Mutations in an antibody Fv designed against an Actinomycetota response regulator

An aspartate at the very end of the target chain marked the binding site, closing a tail that mixed acidic and hydrophobic residues. The target was a response regulator from Actinomycetota, possibly one domain of a larger protein. All structures and binding changes were computed predictions, and none was confirmed by measurement.

Target sequence: MREGLLRCRCEEGCGFSKDEPTSEYRRRPVVSSGPEPTAVKTVLICEDDSNLRTLVRLALGDGYRFFEAPDGPSGLALAHRTQPDLIVLDLMLPGQSGLEVLAELRRADDLAGTPVIVISAWSHSDETAIEAGADRFVAKPFDPNELRDAAVALLEDDGVLD

Starting Fv: VH: QVQLQQPGAELVKPGASVKLSCKASGYTFTDFLMHWVKQRPGRGLEWIGRIIPANGETAYNEKFKSKATLTVDKPSSTAYMALSSLTSADSAVYYCARSIGAATGYFGYWGQGTTLTVSS VL: QAVVTQESALTTSPGETVTLTCRSSTGAITTRHDVNWVQEKPDHLFTGLIGGQNLRVPGVPARFSGSLIGDKAALTITGGQTEDEAIYFCALTGRKRAVFGGGTKLTVL

Modelled complex:
């Protein structure tokens, strides 16, 4: 079941619909002699407060493409559909807790390696969030620079290692 | 309790291949990354690479790309590292280490290490 | 590729606070980076201490803490104990790469 779902995660969206039957005619040359322009990274924000979603977008800046979900179930569905490069997840979601959402993300083969930043008003929940599969924790109210730095750490390979 | 079980030692001949194992327990195997680390006396620690058990995706230190191959067996919760074309330079202690988080905190929990001796 | 540098050896006494540092040849270590601290005790006994935004691994004593000091990462042992005598490694990690420092031998006299 999981294997089949993962194989299908972007089949329709990968642009292979009808072209495959005939055309080797349209081969592109693949020559990589220098840095390629990077695709715009996508960030999913799972947070029920629309004002806070706006603050997250402003903190991260306009260099990303954003998807937004107001609750856990819609967030999970959107994560599977869009395959984001980063998820920002509020632990304090109504109905379904953010910890439950996080557990479901980690069980999904197509999302198991996706970086997750947890935001929460409960500053002492950082160890619990990390054990549940979060990659970074940012306490609310958040410093915009701290949130941005966390996103950069998970999305970009800083030149410190190069 | 997170545990990573490795065989204590392997003795192999130059030119052969070996497959080192790391059996995980005490957590859901597919939720975390598995890293491999080499230690030789006087040479410190070298990161070899890592694997995402959920989907088998790997990343390698360039130095080890032609030497090491990382795989997993999900049903047995076991990670493997195959080392090929062994030489005396491959004699070392090899560790598996589990990440702290799902994608970060590389070296939270460690196996006891396997001492590999490559000798004729 | 970065060269990660640590003090080769430090000496402390029981009850004292000691700070180990970790620096990169390629630039300052900042909150944008993930730094891991690992302890090696005799017979190749490795224990993860700190990682993922300077968080302690569950079960690690509270006397261990990670921080940034200037351009360096730091591991502070507050009120060091005799069992803290060990070799301490830092590792500077990115998304798909890791580089270890040379290790610091900590002696507790």
């Amino acid at each position: 079941m999981r294997e089949g779902l993962l194989r299908c995660r972007c089949e329709e969206g990968c642009g292979f619909s009808k072209d495959e039957p005939t055309s080797e005619y349209r081969r592109r040359p693949v020559v990589s002699s220098g840095p390629e322009p990077t695709a715009v990274k996508t960030v999913l924000i799972c947070e029920d407060d629309s004002n806070l979603r706006t603050l997250v977008r402003l903190a991260l800046g306009d260099g990303y493409r954003f998807f937004e979900a107001p609750d856990g179930p819609s967030g999970l569905a959107l994560a599977h559909r869009t395959q984001p490069d980063l998820i920002v997840l509020d632990l304090m979601l109504p109905g379904q807790s953010g910890l439950e959402v996080l557990a479901e993300l980690r069980r999904a083969d197509d999302l198991a390696g996706t970086p997750v930043i947890v935001i929460s008003a409960w500053s002492h929940s950082d160890e619990t969030a990390i054990e549940a599969g979060a990659d970074r924790f940012v306490a609310k109210p958040f410093d915009p620079n701290e949130l941005r730095d966390a996103a950069v750490a998970l999305l970009e390979d800083d030149g410190v290692l190069d | 309790q997170v545990q990573l079980q490795q065989p204590g030692a392997e003795l192999v001949k130059p030119g052969a291949s070996v497959k080192l194992s790391c059996k995980a327990s005490g957590y859901t195997f597919t939720d975390f990354l598995m890293h491999w680390v080499k230690q030789r006396p006087g040479r410190g620690l070298e990161w070899i690479g890592r694997i995402i058990p959920a989907n088998g995706e790997t990343a390698y230190n360039e130095k080890f790309k032609s030497k090491a191959t990382l795989t997993v067996d999900k049903p047995s919760s076991t990670a493997y590292m195959a080392l090929s074309s062994l030489t005396s330079a491959d004699s070392a202690v090899y560790y598996c280490a589990r990440s702290i988080g799902a994608a970060t905190g590389y070296f939270g929990y460690w196996g006891q290490g396997t001492t590999l001796t490559v000798s004729s | 590729q970065a060269v990660v540098t640590q003090e080769s050896a430090l000496t402390t006494s029981p009850g004292e606070t000691v700070t180990l540092t970790c620096r990169s040849s390629t630039g300052a270590i900042t909150t944008r980076h993930d730094v891991n601290w690992v302890q090696e005790k005799p017979d190749h006994l490795f224990t993860g201490l700190i990682g993922g935004q300077n968080l302690r691994v569950p079960g690690v004593p509270a006397r261990f803490s990670g921080s940034l000091i200037g351009d360096k990462a730091a591991l502070t042992i507050t009120g060091g104990q005799t069992e803290d005598e060990a070799i301490y490694f830092c590792a500077l990690t990115g998304r798909k790469r890791a580089v270890f420092g040379g290790g610091t031998k900590l002696t507790v006299l």

Binder residues carry the prefix H: (heavy chain) or L: (light chain), and target residues carry none. Numbering is sequential along each chain. In the starting model, the light chain held the target's tail, from Asp158 to Asp162, and the neighbouring helix at Asp149 and Val152, while CDR-H3 lay against Arg106, Gly133 and Asp135.

The first variant combined H:alanine 102 to isoleucine with H:tyrosine 106 to tryptophan, both in CDR-H3. H:Ala102 had rested on Arg106 and Gly133, whereas H:Tyr106 had no lasting contact with the target. The predicted verdict was a gain, and both mutations were carried forward. H:Ile102 kept the same partners, and H:Trp106 found none. H:Asn55 engaged Asp109 as H:Lys74 lost its salt bridge there. The branched isoleucine may have filled its space better, but neither mutation could be credited alone.

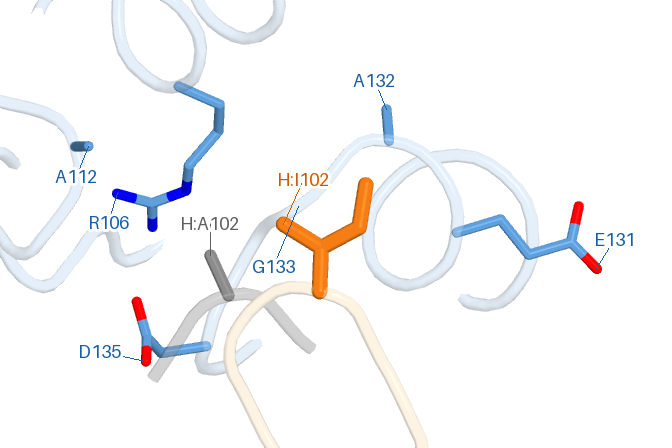
H:alanine 102 to isoleucine near Arg106 and Gly133, with the old side chain gray, the new one orange and target residues blue. Only one of the repeated predictions is pictured each time, with dashes for its possible hydrogen bonds; some don't hold up in repeat predictions, and the text doesn't count them.

The next mutation was L:arginine 95 to methionine, in CDR-L3. In the best design so far, the arginine hydrogen-bonded to the Gly113 backbone and lay against Pro115. According to the prediction, the variant bound far worse than that design, and it was discarded. L:Met95 settled on Leu155 instead. Methionine cannot donate a side-chain hydrogen bond or complement an acidic target, and either shortcoming may have mattered.

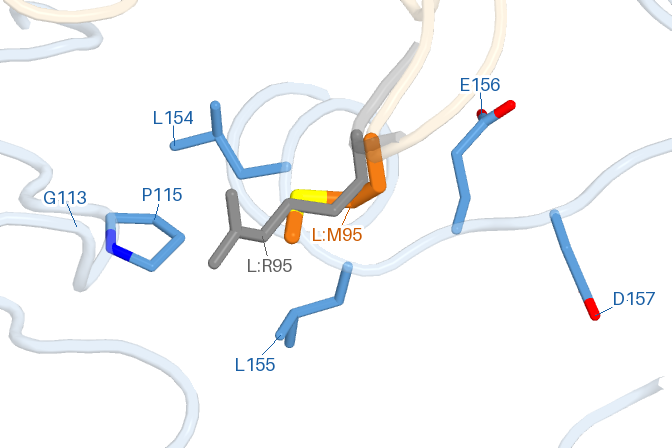
L:arginine 95 to methionine, with Gly113, Pro115 and Leu155.

In CDR-L2, L:glutamine 53 to arginine replaced a neutral residue that leaned on Arg136. It left the Fv a much weaker predicted binder. L:Arg53 sat close to Arg136, the pose shifted, and two hydrogen bonds to the tail's backbone disappeared. Repulsion between the two positive charges was the likely cause.

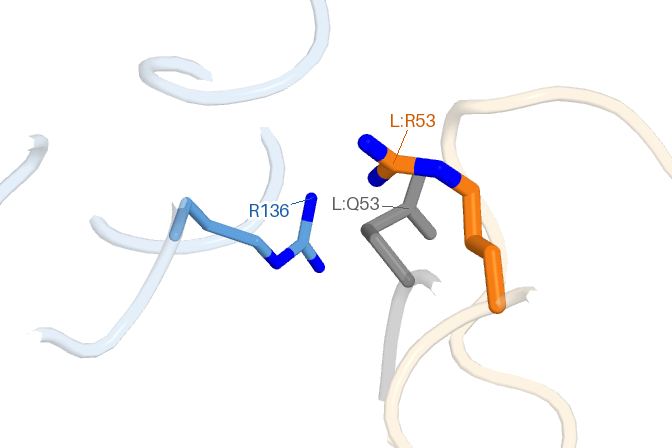
L:glutamine 53 to arginine beside Arg136, with the old binder superposed on the new pose.

L:arginine 32 to tyrosine altered a CDR-L1 residue that packed against Asp149 and Val152 and formed a salt bridge with the aspartate. Judged against the best design so far, it conferred greatly diminished binding in the model. L:Tyr32 retained only the packing against Asp149, and several hydrogen bonds to the tail's backbone were lost. A neutral ring probably could not replace the charge pair.

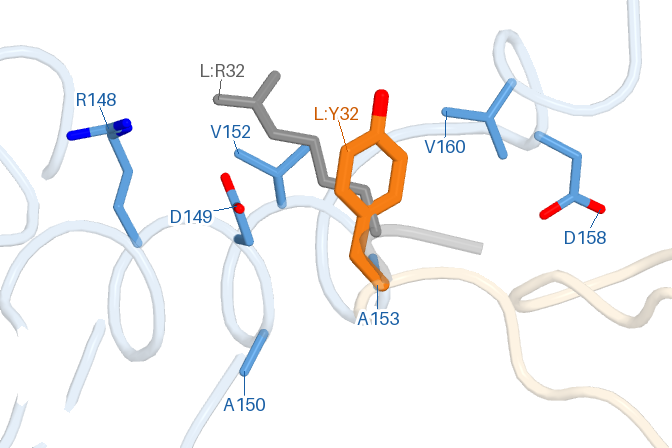
L:arginine 32 to tyrosine, with Arg148, Asp149 and Val152.

H:threonine 104 to tyrosine enlarged a CDR-H3 residue that only grazed Ile130, Ala134 and Asp135. Computationally, this variant bound very unfavorably compared with the best design so far. H:Tyr104 lay against Asp135, while L:Arg95 lost its contact with Pro115. An aromatic ring may have been a poor neighbour for the carboxylate, although the contacts did not explain so large a loss.

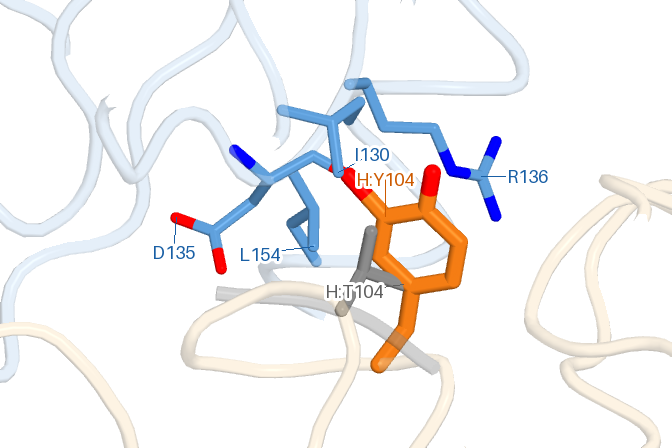
H:threonine 104 to tyrosine near Ile130 and Asp135, with the old binder superposed on the new pose.

The mutation evaluated next was H:glutamate 57 to asparagine, at a CDR-H2 position with no persistent target contact. The resulting Fv was predicted to be a far looser binder than the best design so far. It could not be placed reliably on the target, and the contacts offered no explanation.

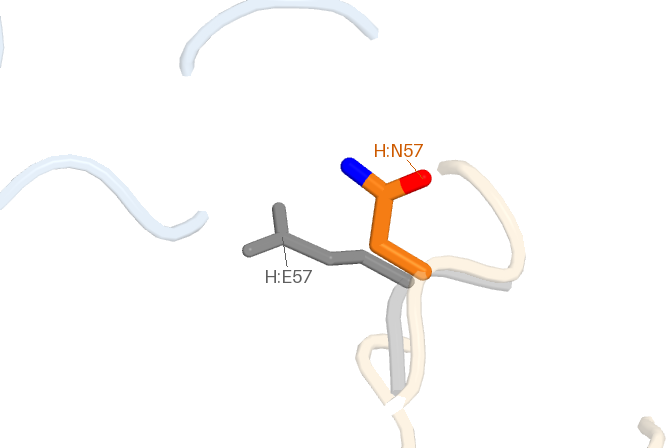
H:glutamate 57 to asparagine, with no target residue near enough to be drawn.

L:glycine 94 to glutamate added a side chain where CDR-L3 brushed Leu161. The computed verdict was a large loss. No dependable pose emerged, so the cause was uncertain. The acidic tail may have repelled the glutamate, or the loop may have needed glycine's small size and flexibility.

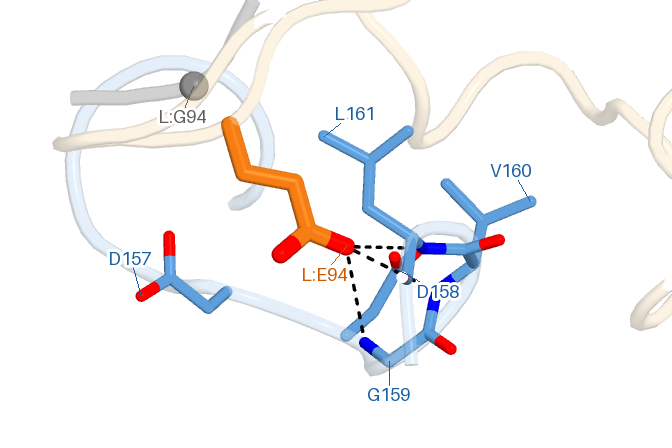
L:glycine 94 to glutamate, with Asp157, Asp158 and Leu161.

Another CDR-L3 variant paired L:arginine 95 to lysine with L:arginine 97 to aspartate. L:Arg95 had contacted Gly113 and Pro115, and L:Arg97 had lain along Asp157 and Leu161 while forming a salt bridge with Asp162. The prediction had this variant binding far worse than the best design so far. Its position on the target was unresolved. Charge reversal beside two aspartates was a plausible cause, though the effects of the two mutations could not be separated.

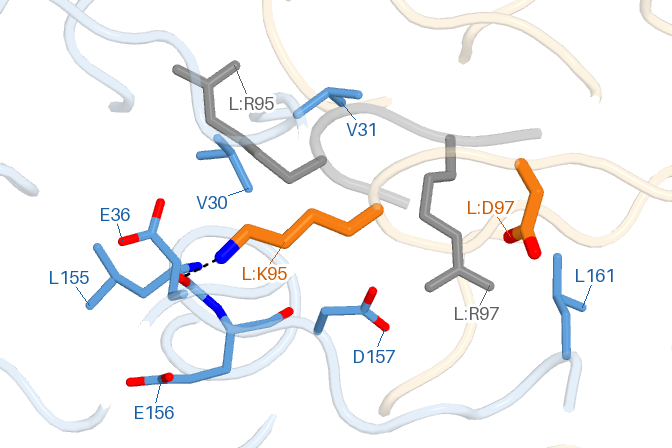
L:arginine 95 to lysine and L:arginine 97 to aspartate, with Leu155, Glu156, Asp157 and Leu161.

L:histidine 33 to arginine changed a CDR-L1 residue that hydrogen-bonded to Asp158 and packed against both it and Val160. The mutation left a much weaker binder in the prediction. L:Arg33 formed a salt bridge with Asp158 and reached Leu161, but gave up the original packing. The compact ring's fit apparently mattered more than an added charge pair.

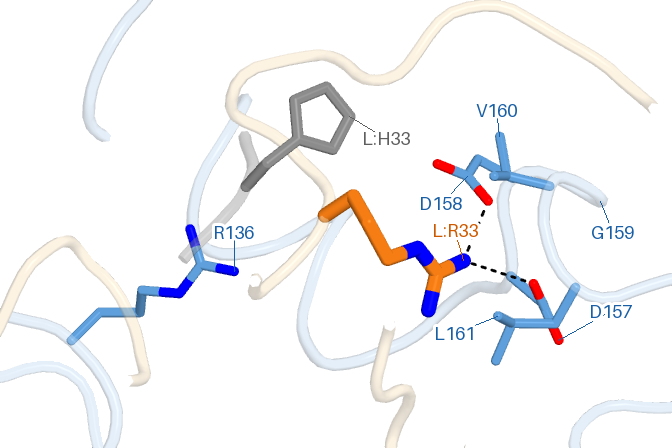
L:histidine 33 to arginine, with Asp158, Val160 and Leu161.

L:glycine 94 to serine and L:lysine 96 to arginine were made together, at positions in light contact with Leu161 and Asp157, respectively. Relative to the best design so far, the pair conferred sharply reduced predicted binding. L:Ser94 packed against Leu161, L:Arg96 held no stable contact, and L:His33 no longer packed against Asp158. Both variants at L:94 were consistent with a need for glycine, although L:Arg96 may have contributed here.

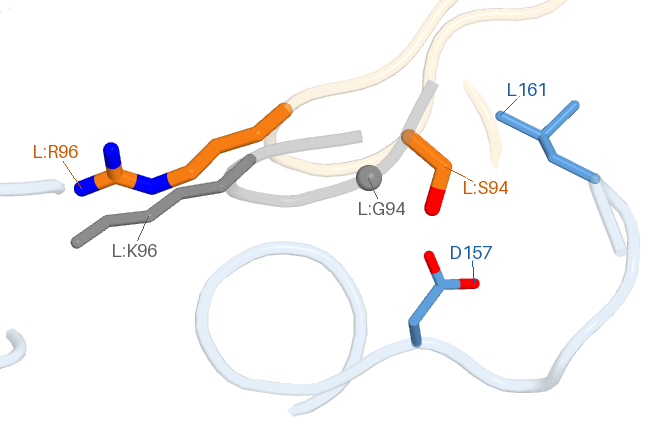
L:glycine 94 to serine and L:lysine 96 to arginine, with Asp157 and Leu161.

L:arginine 97 to glycine removed the side chain that spanned Asp157, Leu161 and Asp162. In the computation, the variant compared very unfavorably with the best design so far. No trustworthy pose was obtained. Together with the earlier aspartate variant, this single mutation suggested that the tail needed the arginine's charge, reach or both.

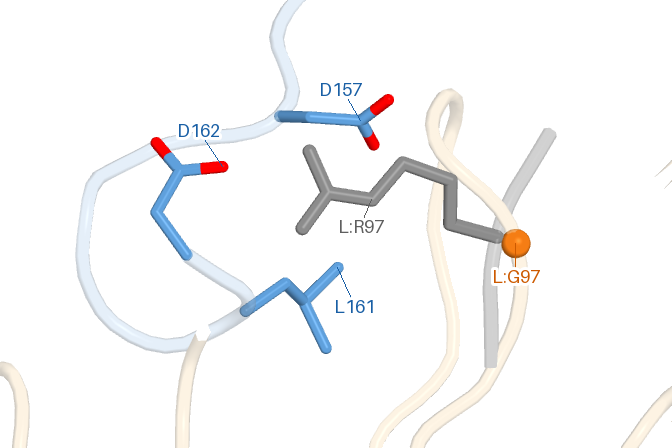
L:arginine 97 to glycine near Asp157, Leu161 and Asp162, with the variant superposed on the earlier design's pose.

L:glycine 27 to serine, in CDR-L1, was evaluated with L:leucine 55 to valine, in CDR-L2. The glycine had skimmed Val160, and the leucine had rested on Ile130. The resulting Fv was modelled as a far looser binder than the best design so far. L:Ser27 gained a hydrogen bond to the Val160 backbone, but L:Val55 lost hold of Ile130, and the pose shifted, separating H:Asn55 from Asp109. Valine may have been too short, though either mutation could have driven the loss.

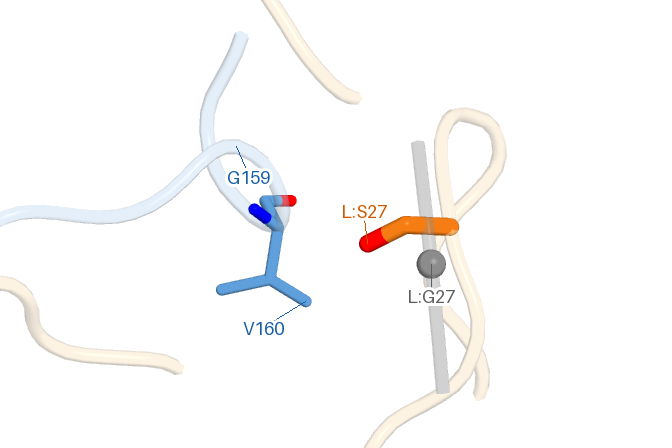
L:glycine 27 to serine, with Gly159 and Val160.

L:arginine 32 to leucine returned to the residue that paired with Asp149 and touched Val152. The predicted verdict was a large loss. L:Leu32 packed against Asp149, Val152 and Val160 in a shifted pose. The CDR-L3 backbone gained hydrogen bonds to Asp158, while L:Gln1 and L:Ala2 lost theirs to Asp162. As with tyrosine, packing seemed unable to make up for the missing salt bridge.

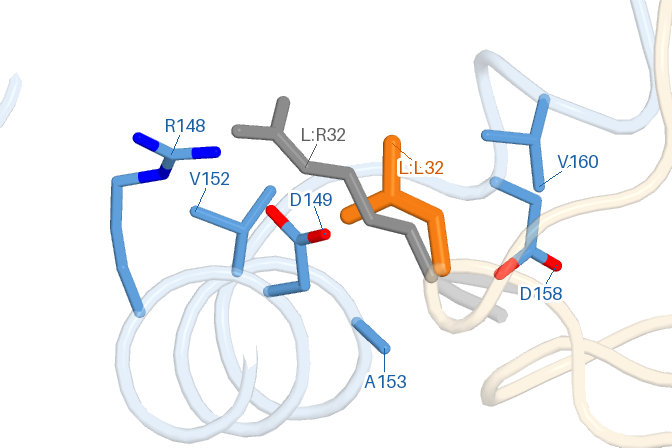
L:arginine 32 to leucine, with Asp149, Val152 and Val160.

In CDR-H2, H:asparagine 55 to tryptophan replaced a residue that lay against Asp109 and hydrogen-bonded to its backbone. According to the prediction, the variant bound far worse than the best design so far. Its placement on the target was uncertain. The bulky indole probably could not reproduce the small amide's close polar contact.

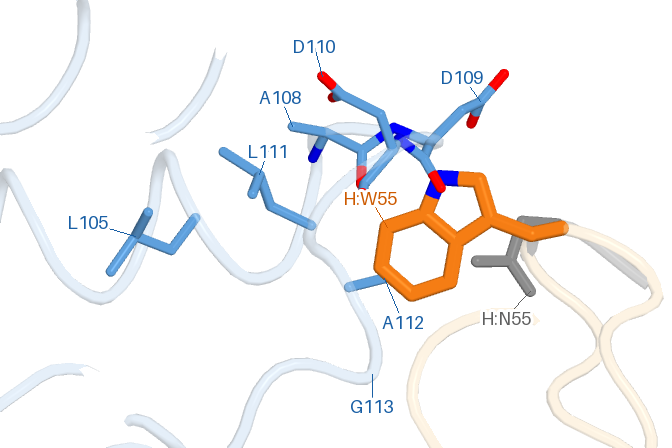
H:asparagine 55 to tryptophan near Asp109 and Ala112, with the variant superposed on the earlier design's pose.

At the adjacent position, H:alanine 54 to valine enlarged a residue that only just reached Asp109 and Ala112. It left the Fv a stronger predicted binder than the best design so far, and it was kept. H:Val54 packed against Ala112, suggesting that its two extra methyl groups closed a small gap.

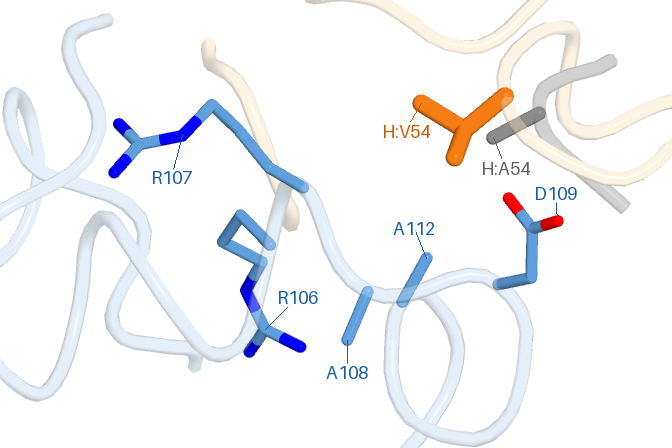
H:alanine 54 to valine, with Asp109 and Ala112.

The best design overall carried H:Val54, H:Ile102 and H:Trp106, with the light chain unchanged. It was predicted to bind far better than the starting Fv, and its interface was modelled with confidence.

Final Fv: VH: QVQLQQPGAELVKPGASVKLSCKASGYTFTDFLMHWVKQRPGRGLEWIGRIIPVNGETAYNEKFKSKATLTVDKPSSTAYMALSSLTSADSAVYYCARSIGIATGWFGYWGQGTTLTVSS VL: QAVVTQESALTTSPGETVTLTCRSSTGAITTRHDVNWVQEKPDHLFTGLIGGQNLRVPGVPARFSGSLIGDKAALTITGGQTEDEAIYFCALTGRKRAVFGGGTKLTVL

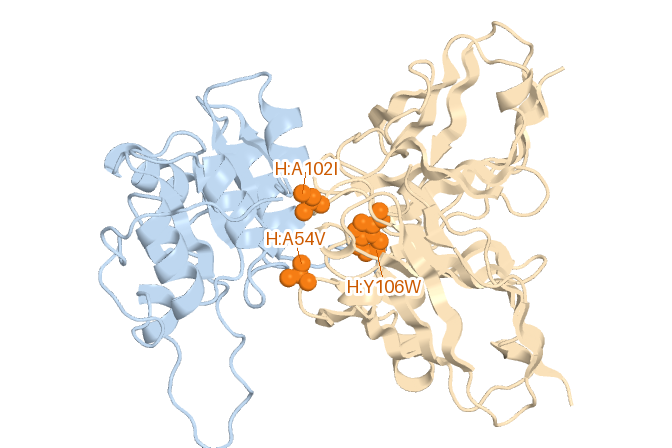
The final complex, with the target pale blue, the binder pale orange and side chains that differ from the start as orange spheres.

The predictions favored a light chain that met the target's acidic helix and tail with well-placed charges: L:Arg32 for Asp149 and L:Arg97 for Asp162. They preferred a compact histidine at L:33 against Asp158 and Val160, glycine at L:94, and arginine at L:95, although that residue's partners varied between models. L:Gln1, L:Ala2, L:Ser24 and L:Thr26 hydrogen-bonded to the tail's backbone, and the hydrophobic L:Val99 and L:Leu55 covered Leu161 and Ile130. Arg136 was met by the acidic L:Asp34 and the neutral L:Gln53.

On the heavy chain, the predictions favored a small amide at H:55 for Asp109 and modest aliphatic growth, with valine at H:54 and, less certainly, isoleucine at H:102. They disfavored removing the salt-bridging arginines, adding acidic residues beside the tail, placing a positive charge next to Arg136, and putting large aromatics at H:55 or H:104. They also preferred glutamate to asparagine at H:57, even though that position made no lasting contact with the target.